Client: How does an antibody grip helices whose greasy side chains lie among glutamines, histidines and an aspartate? The target is an SS18 N-terminal domain-containing protein from Percomorphaceae.

Target sequence: MSVAFPSARPRTKGEVTPQSIQKMLDENHHLIQCIMDYQSKGKTAECTQYQQILHRNLVYLATIADSNQNMQSPPSHPSPTHTS

Starting antibody Fv: VH: DVQLQESGPSLVKPSQTLSLTCSVTGDSIFNFAWSWIRKFPGNRLEYMGFVFYKGLAFYNPSLKSRISITRDTSKNQYYLDLNSVTTEDTATYYCANILGHYWGQGTLVTVSA VL: DIVLTQSPATLSVTPGNSVSLSCRASQSVFGYLHWYQQKSHESPRLLIKYDSKLVSGIPSRFSGSGSGTDFTLSINSVETEDFGMYFCQQLNVLPSTFGGGTKLEIK

Backbone model:
């Protein structure tokens, strides 16, 4: 029932690829839509698990940026900024 | 690099709303989620919540009905509103990025009659 | 909520000696434990991230170790500038939580 998003927990020296980053960005976009939908219906308790997953994804993406201390901008774009 | 600065009143009366602003300067890849944290007398730290792009926020359940965290990206500012304060809300308030690399200097807010 | 228990509450040390500060979590935090230093009237300063990774610009006499639920911040050869409060933070589970702190003071 609950969202089956993968754990955002790093286990080993996971390989960072454009595909894995894009997958996380797509998951975050979906999570945001789910949370907004539940909140618009007043179902804040129902989105707790989605908020936990979103938080873990955000922290994990931040750790990736942190590990790449030298700045090649990570793909700055993608899903969280799908405003078009 | 990135700098954060809290601003707002240092004294608030009970039952009023505490309103603080975090002004952010500088660019960073960490500029997508910002937290408010407070330190009570006696050195206890409490994570209050964060705001994420598109205005989504998480609030610590201990504060859930009293807290609002919002943003104005055109001003690069982030806001804390804490309603119905009591003397138990006296603390130093900090804004920080979600991973804790950047913290503001903190602002002491005293709640007293 | 994940409770972080820091011990000791106060640690007195003579400069030049080494110390270890403990942080114990009520649940596993899976690599998301940070350590901060906070001196009087200053903001917290991140020392160690992700259990054991030293933050750029922090002296190498600081190190973090541990995993799961038991974590240690070590300071080799304490210097006078190291006195102050030390906090651990977990970022694995919302709400993020902090330990109660260890005060490092001159003996």

Consultant: It has to cover the hydrophobic surface without leaving buried polar groups unpartnered. Initially, the heavy chain covers target I32, M36, L54 and L58, while the light chain reaches target Q52, H55, V59 and D66. Every structure and binding verdict here is a prediction from a modelled interface, with nothing measured. Numbering runs sequentially along each chain, and each step is compared with the incumbent, the best design so far.

Client: Does heavy F52K make the antibody bind better?

Consultant: No, it is predicted to bind worse. This CDR-H2 phenylalanine rests on target I32, L54 and L58. The lysine variant cannot be placed reliably, so its contacts are unknown, but burying a charge there is probably costly.

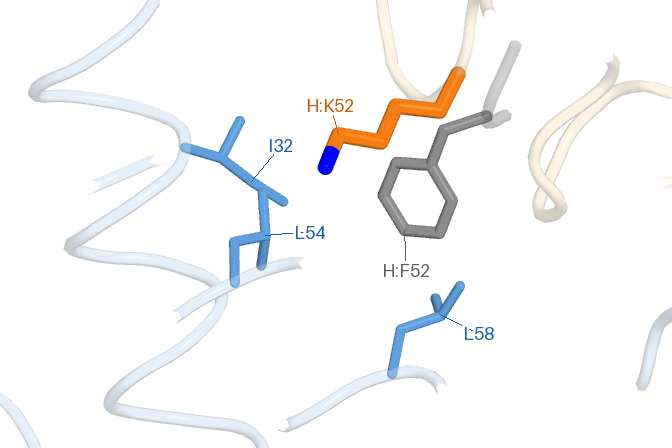
Heavy F52K beside target I32, L54 and L58, with the old side chain gray, the new one orange and target residues blue. The close-ups each come from a single predicted structure, whose polar contacts are dashed; the description keeps to bonds found in a majority of the models.

Client: Does heavy F52I make it a weaker binder?

Consultant: No, a stronger one in the model, and it becomes the incumbent. Isoleucine keeps target I32 and L58 while releasing L54. The antibody shifts, bringing light F30 onto target P10 and taking heavy F32 off target L58. A smaller hydrophobic group may let it settle more comfortably.

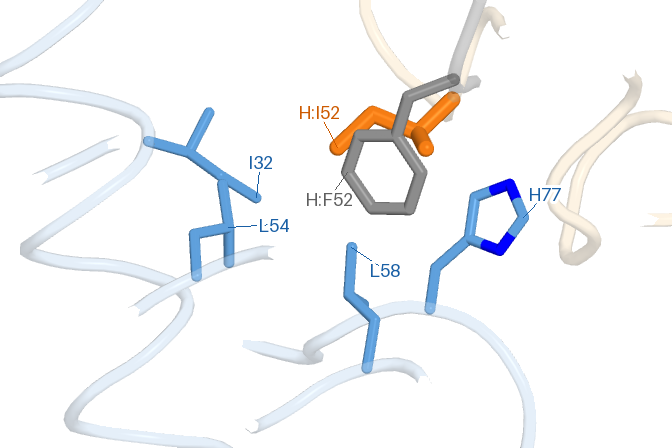
Heavy F52I with target I32, L54 and L58.

Client: True or false: light L94F would boost affinity.

Consultant: True, predicted affinity rises, and the change is kept. This CDR-L3 position retains its backbone hydrogen bond to target Q52 and its contact with H55, but leaves Q51. An aromatic ring may suit the histidine better than leucine does.

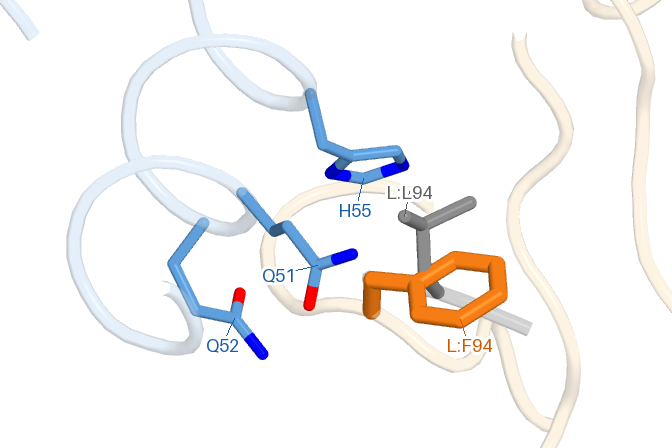
Light L94F with target Q51, Q52 and H55.

Client: What's the binding outcome of light N92D?

Consultant: No meaningful shift is predicted, so the incumbent stays. The CDR-L3 asparagine grazes target H55 and R56, and aspartate grazes only H55, forming no salt bridge with the arginine. Heavy Y53 also loses target H77.

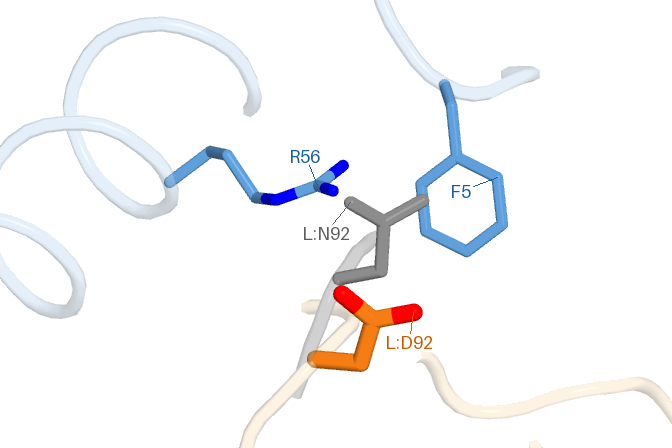
Light N92D with target F5 and R56.

Client: Is heavy K54Y better, worse or a tie?

Consultant: A predicted tie, so it is set aside. In CDR-H2, lysine lies against target M36, whereas tyrosine lies against I32. That looks like an even trade of hydrophobic contacts.

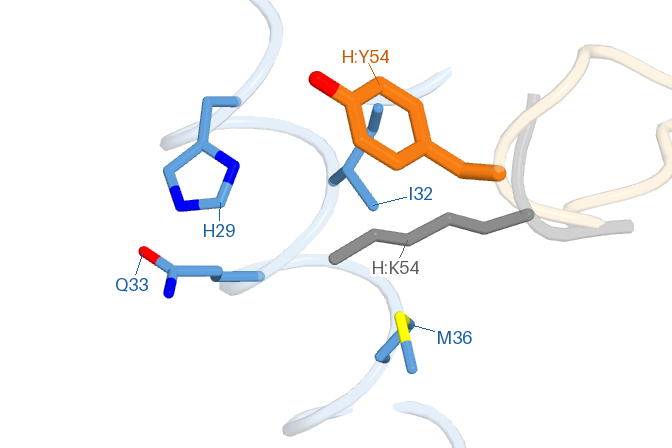
Heavy K54Y with target I32 and M36.

Client: Does heavy F58L + light Y32L + light N92D improve binding?

Consultant: Yes, modelled binding goes up, and all three enter the incumbent. Heavy L58 in CDR-H2 keeps target Q51 but drops L54. Light L32 in CDR-L1 keeps target V59 but drops T63. Light D92 brushes target R9 and H55, where asparagine brushes H55 and R56.

Meanwhile, heavy L56 gains target M36, and heavy A57 gains a backbone hydrogen bond to target Q39. Trimming the rings may let neighbours approach, but no single change can take the credit.

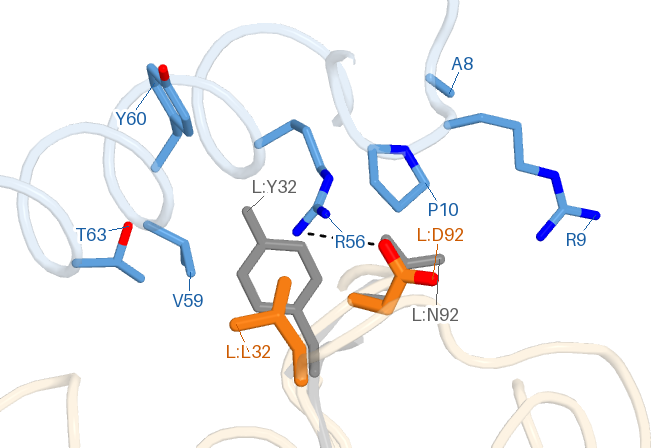
Light Y32L + light N92D with target R9, R56, V59 and T63.

Client: Does heavy K54Y + heavy H101K + light V93S weaken it?

Consultant: No, predicted binding is essentially unchanged, and none is adopted. Heavy position 54 trades target M36 for P78, and heavy 101 in CDR-H3 only skims target D66 with either side chain. In CDR-L3, light S93 replaces faint contacts at target Q52 and H55 with a hydrogen bond to Q52, for no net benefit to the combination.

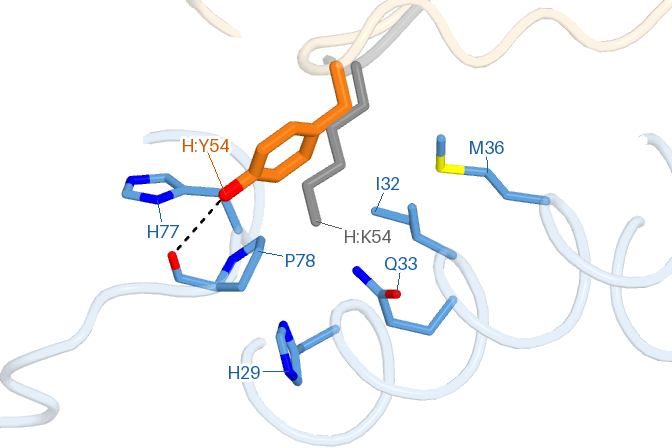
Heavy K54Y with target I32, M36 and P78.

Client: True or false: light V93S alone would raise affinity.

Consultant: False; computed affinity stays level, and valine remains. Both side chains merely brush target Q52 and H55. The serine's hydrogen bond does not recur, which suggests it is marginal.

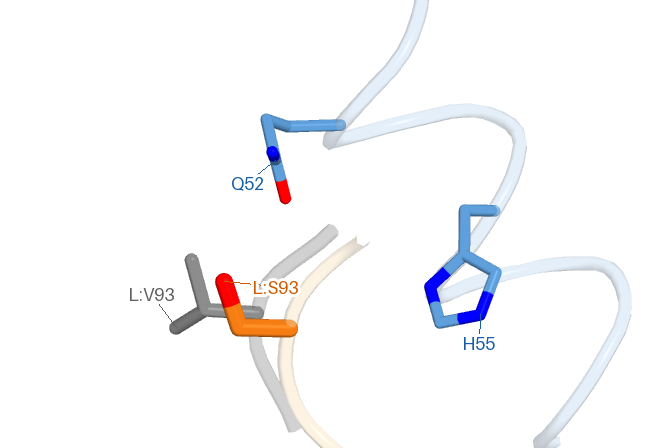
Light V93S with target Q52 and H55.

Client: What comes of heavy K54Y + heavy H101K + light S96Q?

Consultant: No appreciable shift in predicted binding, so the incumbent holds. Heavy Y54 leaves target M36 for I32 and hydrogen-bonds to H29. Heavy K101 turns a glancing contact with target D66 into a salt bridge. Light Q96 in CDR-L3 hydrogen-bonds to target H55, where serine has no steady partner. However, heavy A57 loses its bond to target Q39. That loss, and the cost of stripping water from polar groups, may cancel the gains.

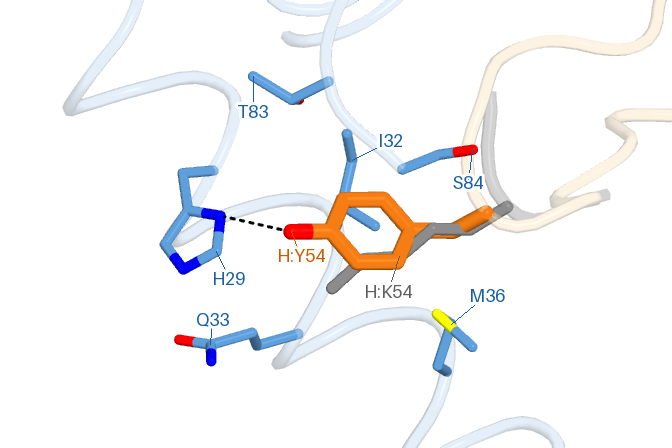
Heavy K54Y with target H29, I32 and M36.

Client: How would you tag heavy L56V: better, worse or tie?

Consultant: Worse, by prediction. This CDR-H2 leucine spans target I32, I35 and M36, while valine reaches only M36. It seems too short to cover the patch, and leucine stays.

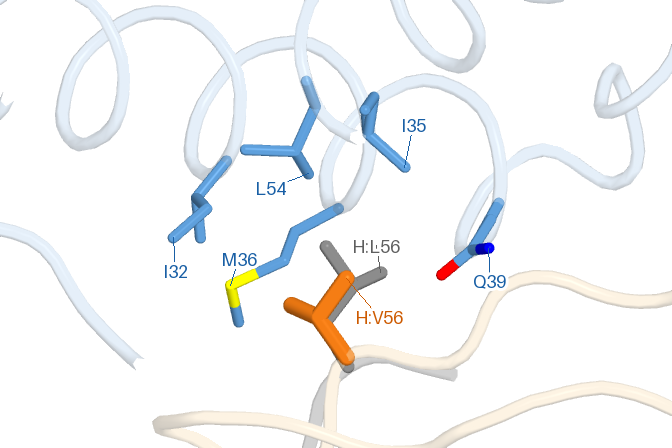
Heavy L56V with target I32, I35 and M36.

Client: Does light S96Q alone make it bind better?

Consultant: No, modelled binding stays about the same, so serine remains. Glutamine again adds the hydrogen bond to target H55 that serine lacks, perhaps only repaying the bonds to water it gives up.

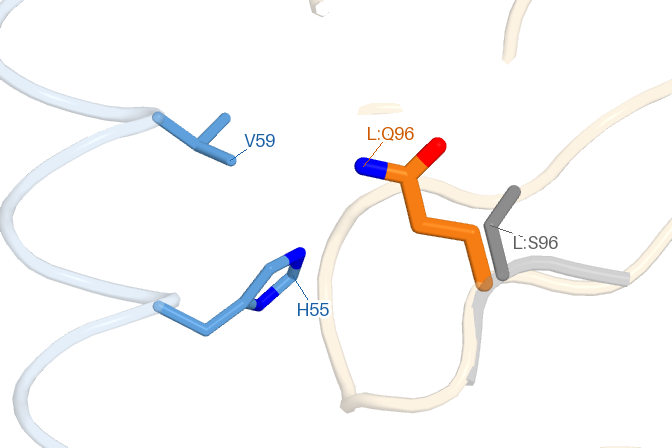
Light S96Q with target H55 and V59.

Client: Does heavy L58F + light S28F + light F94H give a weaker binder?

Consultant: Yes, a far weaker one in the model, and the set is dropped. Heavy F58 extends from target Q51 onto L54, H55 and L58. Yet heavy F50 loses target L58, heavy L56 loses target M36, and heavy A57 loses its bond to target Q39. Light F28 in CDR-L1 gives up a faint touch on target R9, while light H94 keeps the contacts with target Q52 and H55.

The restored ring may displace its neighbours, but this step cannot separate the three changes.

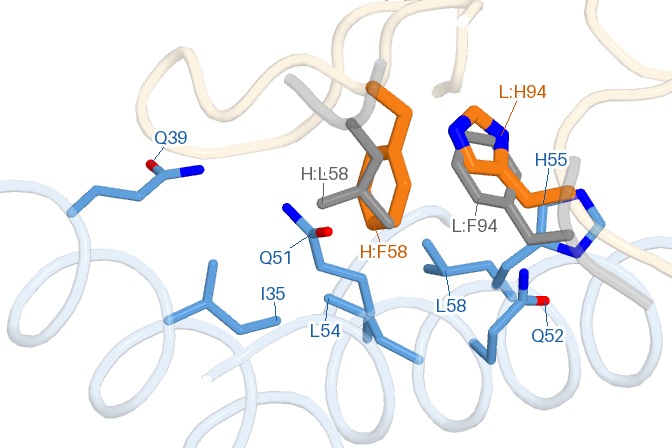
Heavy L58F + light F94H with target Q51, Q52, L54, H55 and L58.

Client: True or false: heavy F30W + heavy Y53V + heavy I98Y would boost affinity.

Consultant: False; expected affinity falls, and none is kept. Heavy position 30 in CDR-H1 has no stable contact either way, and heavy V53 in CDR-H2 loses the tyrosine's hold on target I32. Heavy Y98 in CDR-H3 keeps target V59, adding L58 and a hydrogen bond to H55.

The antibody moves, gaining hydrogen bonds from heavy K54 to target H29 and, through backbone, from light L91 to target H55. But heavy F50, I52 and L56 lose target H55, L58 and M36, respectively. The lost packing plausibly outweighs the new bonds, though the blame cannot be divided.

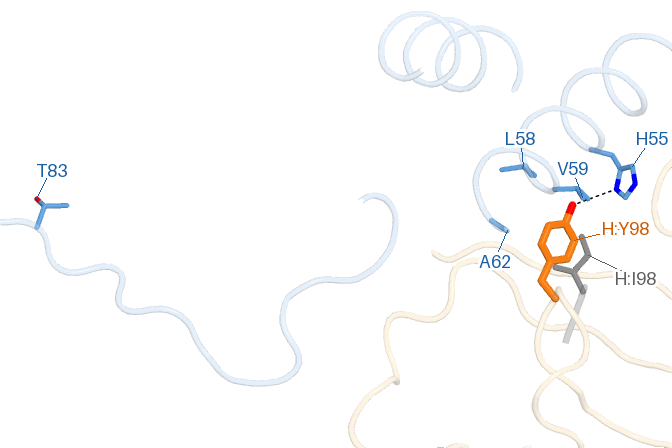
Heavy I98Y with target H55, L58 and V59.

Client: What's the outcome of light L91R?

Consultant: A large reduction in predicted binding, so leucine stays. Both residues at this CDR-L3 position only graze target H55 and V59, although heavy L99 loses target T63. The contacts hardly explain so large a drop; arginine may bring charge into a poorly hydrated space.

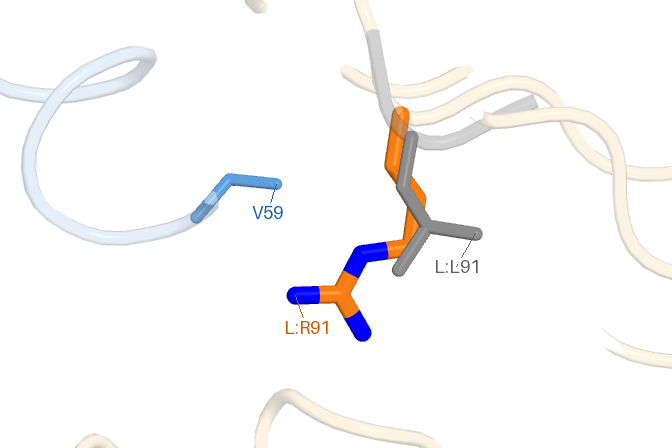
Light L91R with target V59.

Client: Better, worse or tie for heavy H101K?

Consultant: A computed tie, leaving histidine in place. Histidine skims target D66, and lysine here makes no lasting contact. Its earlier salt bridge therefore looks undependable.

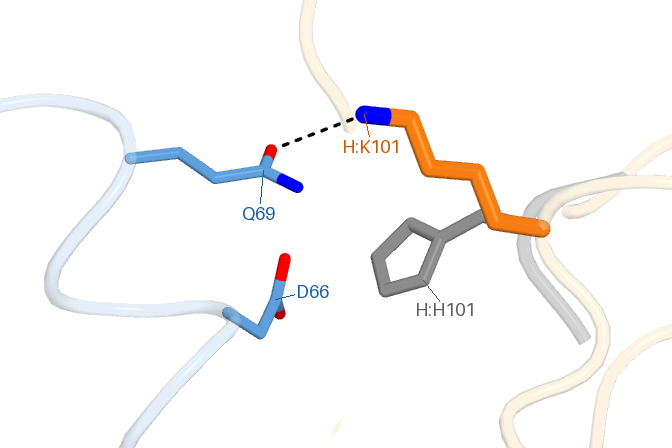
Heavy H101K with target D66 and Q69.

Client: Does heavy L56Y improve binding?

Consultant: No, it is predicted to bind worse and is discarded. Tyrosine keeps target I32 but exchanges I35 and M36 for L54 and a hydrogen bond to Q51. The antibody repositions, with heavy I52 losing target I32 and heavy A57 losing its bond to target Q39. Together with the valine result, this suggests that leucine's size and shape suit the patch.

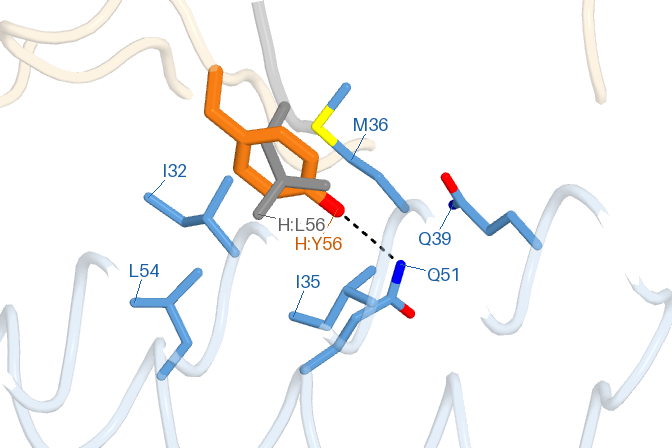
Heavy L56Y with target I32, I35, M36, Q51 and L54.

Client: Does light L91K make it weaker?

Consultant: Yes, weaker by prediction, so the incumbent stands. Lysine brushes target H55 and V59 just as leucine does, so the contacts offer no explanation. Since arginine also loses, a long, positively charged side chain seems unwelcome here.

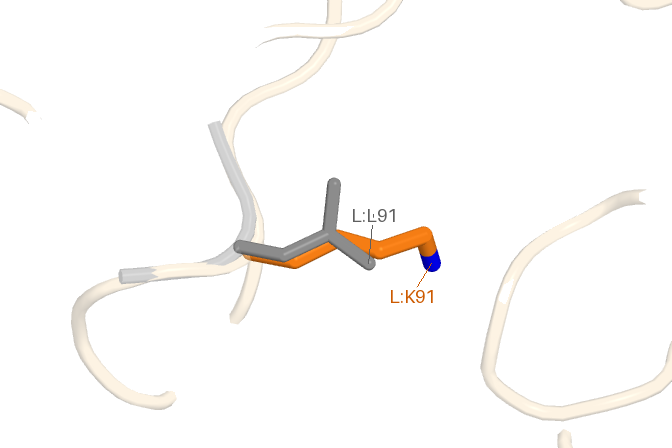
Close-up of light L91K.

Client: Which design comes out best overall?

Consultant: The one carrying heavy F52I + heavy F58L + light Y32L + light N92D + light L94F. It is predicted to bind far better than the start, and its interface is modelled with confidence.

Its sequence: VH: DVQLQESGPSLVKPSQTLSLTCSVTGDSIFNFAWSWIRKFPGNRLEYMGFVIYKGLALYNPSLKSRISITRDTSKNQYYLDLNSVTTEDTATYYCANILGHYWGQGTLVTVSA VL: DIVLTQSPATLSVTPGNSVSLSCRASQSVFGLLHWYQQKSHESPRLLIKYDSKLVSGIPSRFSGSGSGTDFTLSINSVETEDFGMYFCQQLDVFPSTFGGGTKLEIK

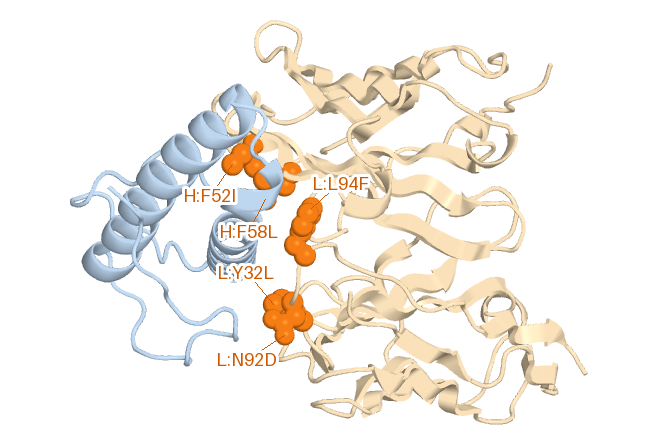
The whole final complex, with the target pale blue, the binder pale orange and side chains that differ from the start as orange spheres.

Client: So what does this target want from a binder?

Consultant: The predictions favor hydrophobic side chains of fitting size. CDR-H2 carries much of the interface, with isoleucine at heavy 52 on target I32 and L58, and leucine at heavy 56 across target I32, I35 and M36. The rings of heavy F50 and Y53 add packing, and heavy A57 makes a backbone hydrogen bond to target Q39. Phenylalanine is favored at light 94, against target H55. Leucines at heavy 58 and light 32 are supported only as a group with light D92.

Farther along, heavy I98 covers target V59 and heavy L99 covers target A62 and T63. Target D66 takes a salt bridge from light K49 and a hydrogen bond from light Y50, while light F30 lies on target R9 and P10. None of those positions is varied alone, so their preferences are less certain.

The predictions argue against lysine at heavy 52, positive charge at light 91, and either valine or tyrosine at heavy 56. They also give little reward for extra polar contacts, especially when existing CDR-H2 packing is lost in exchange.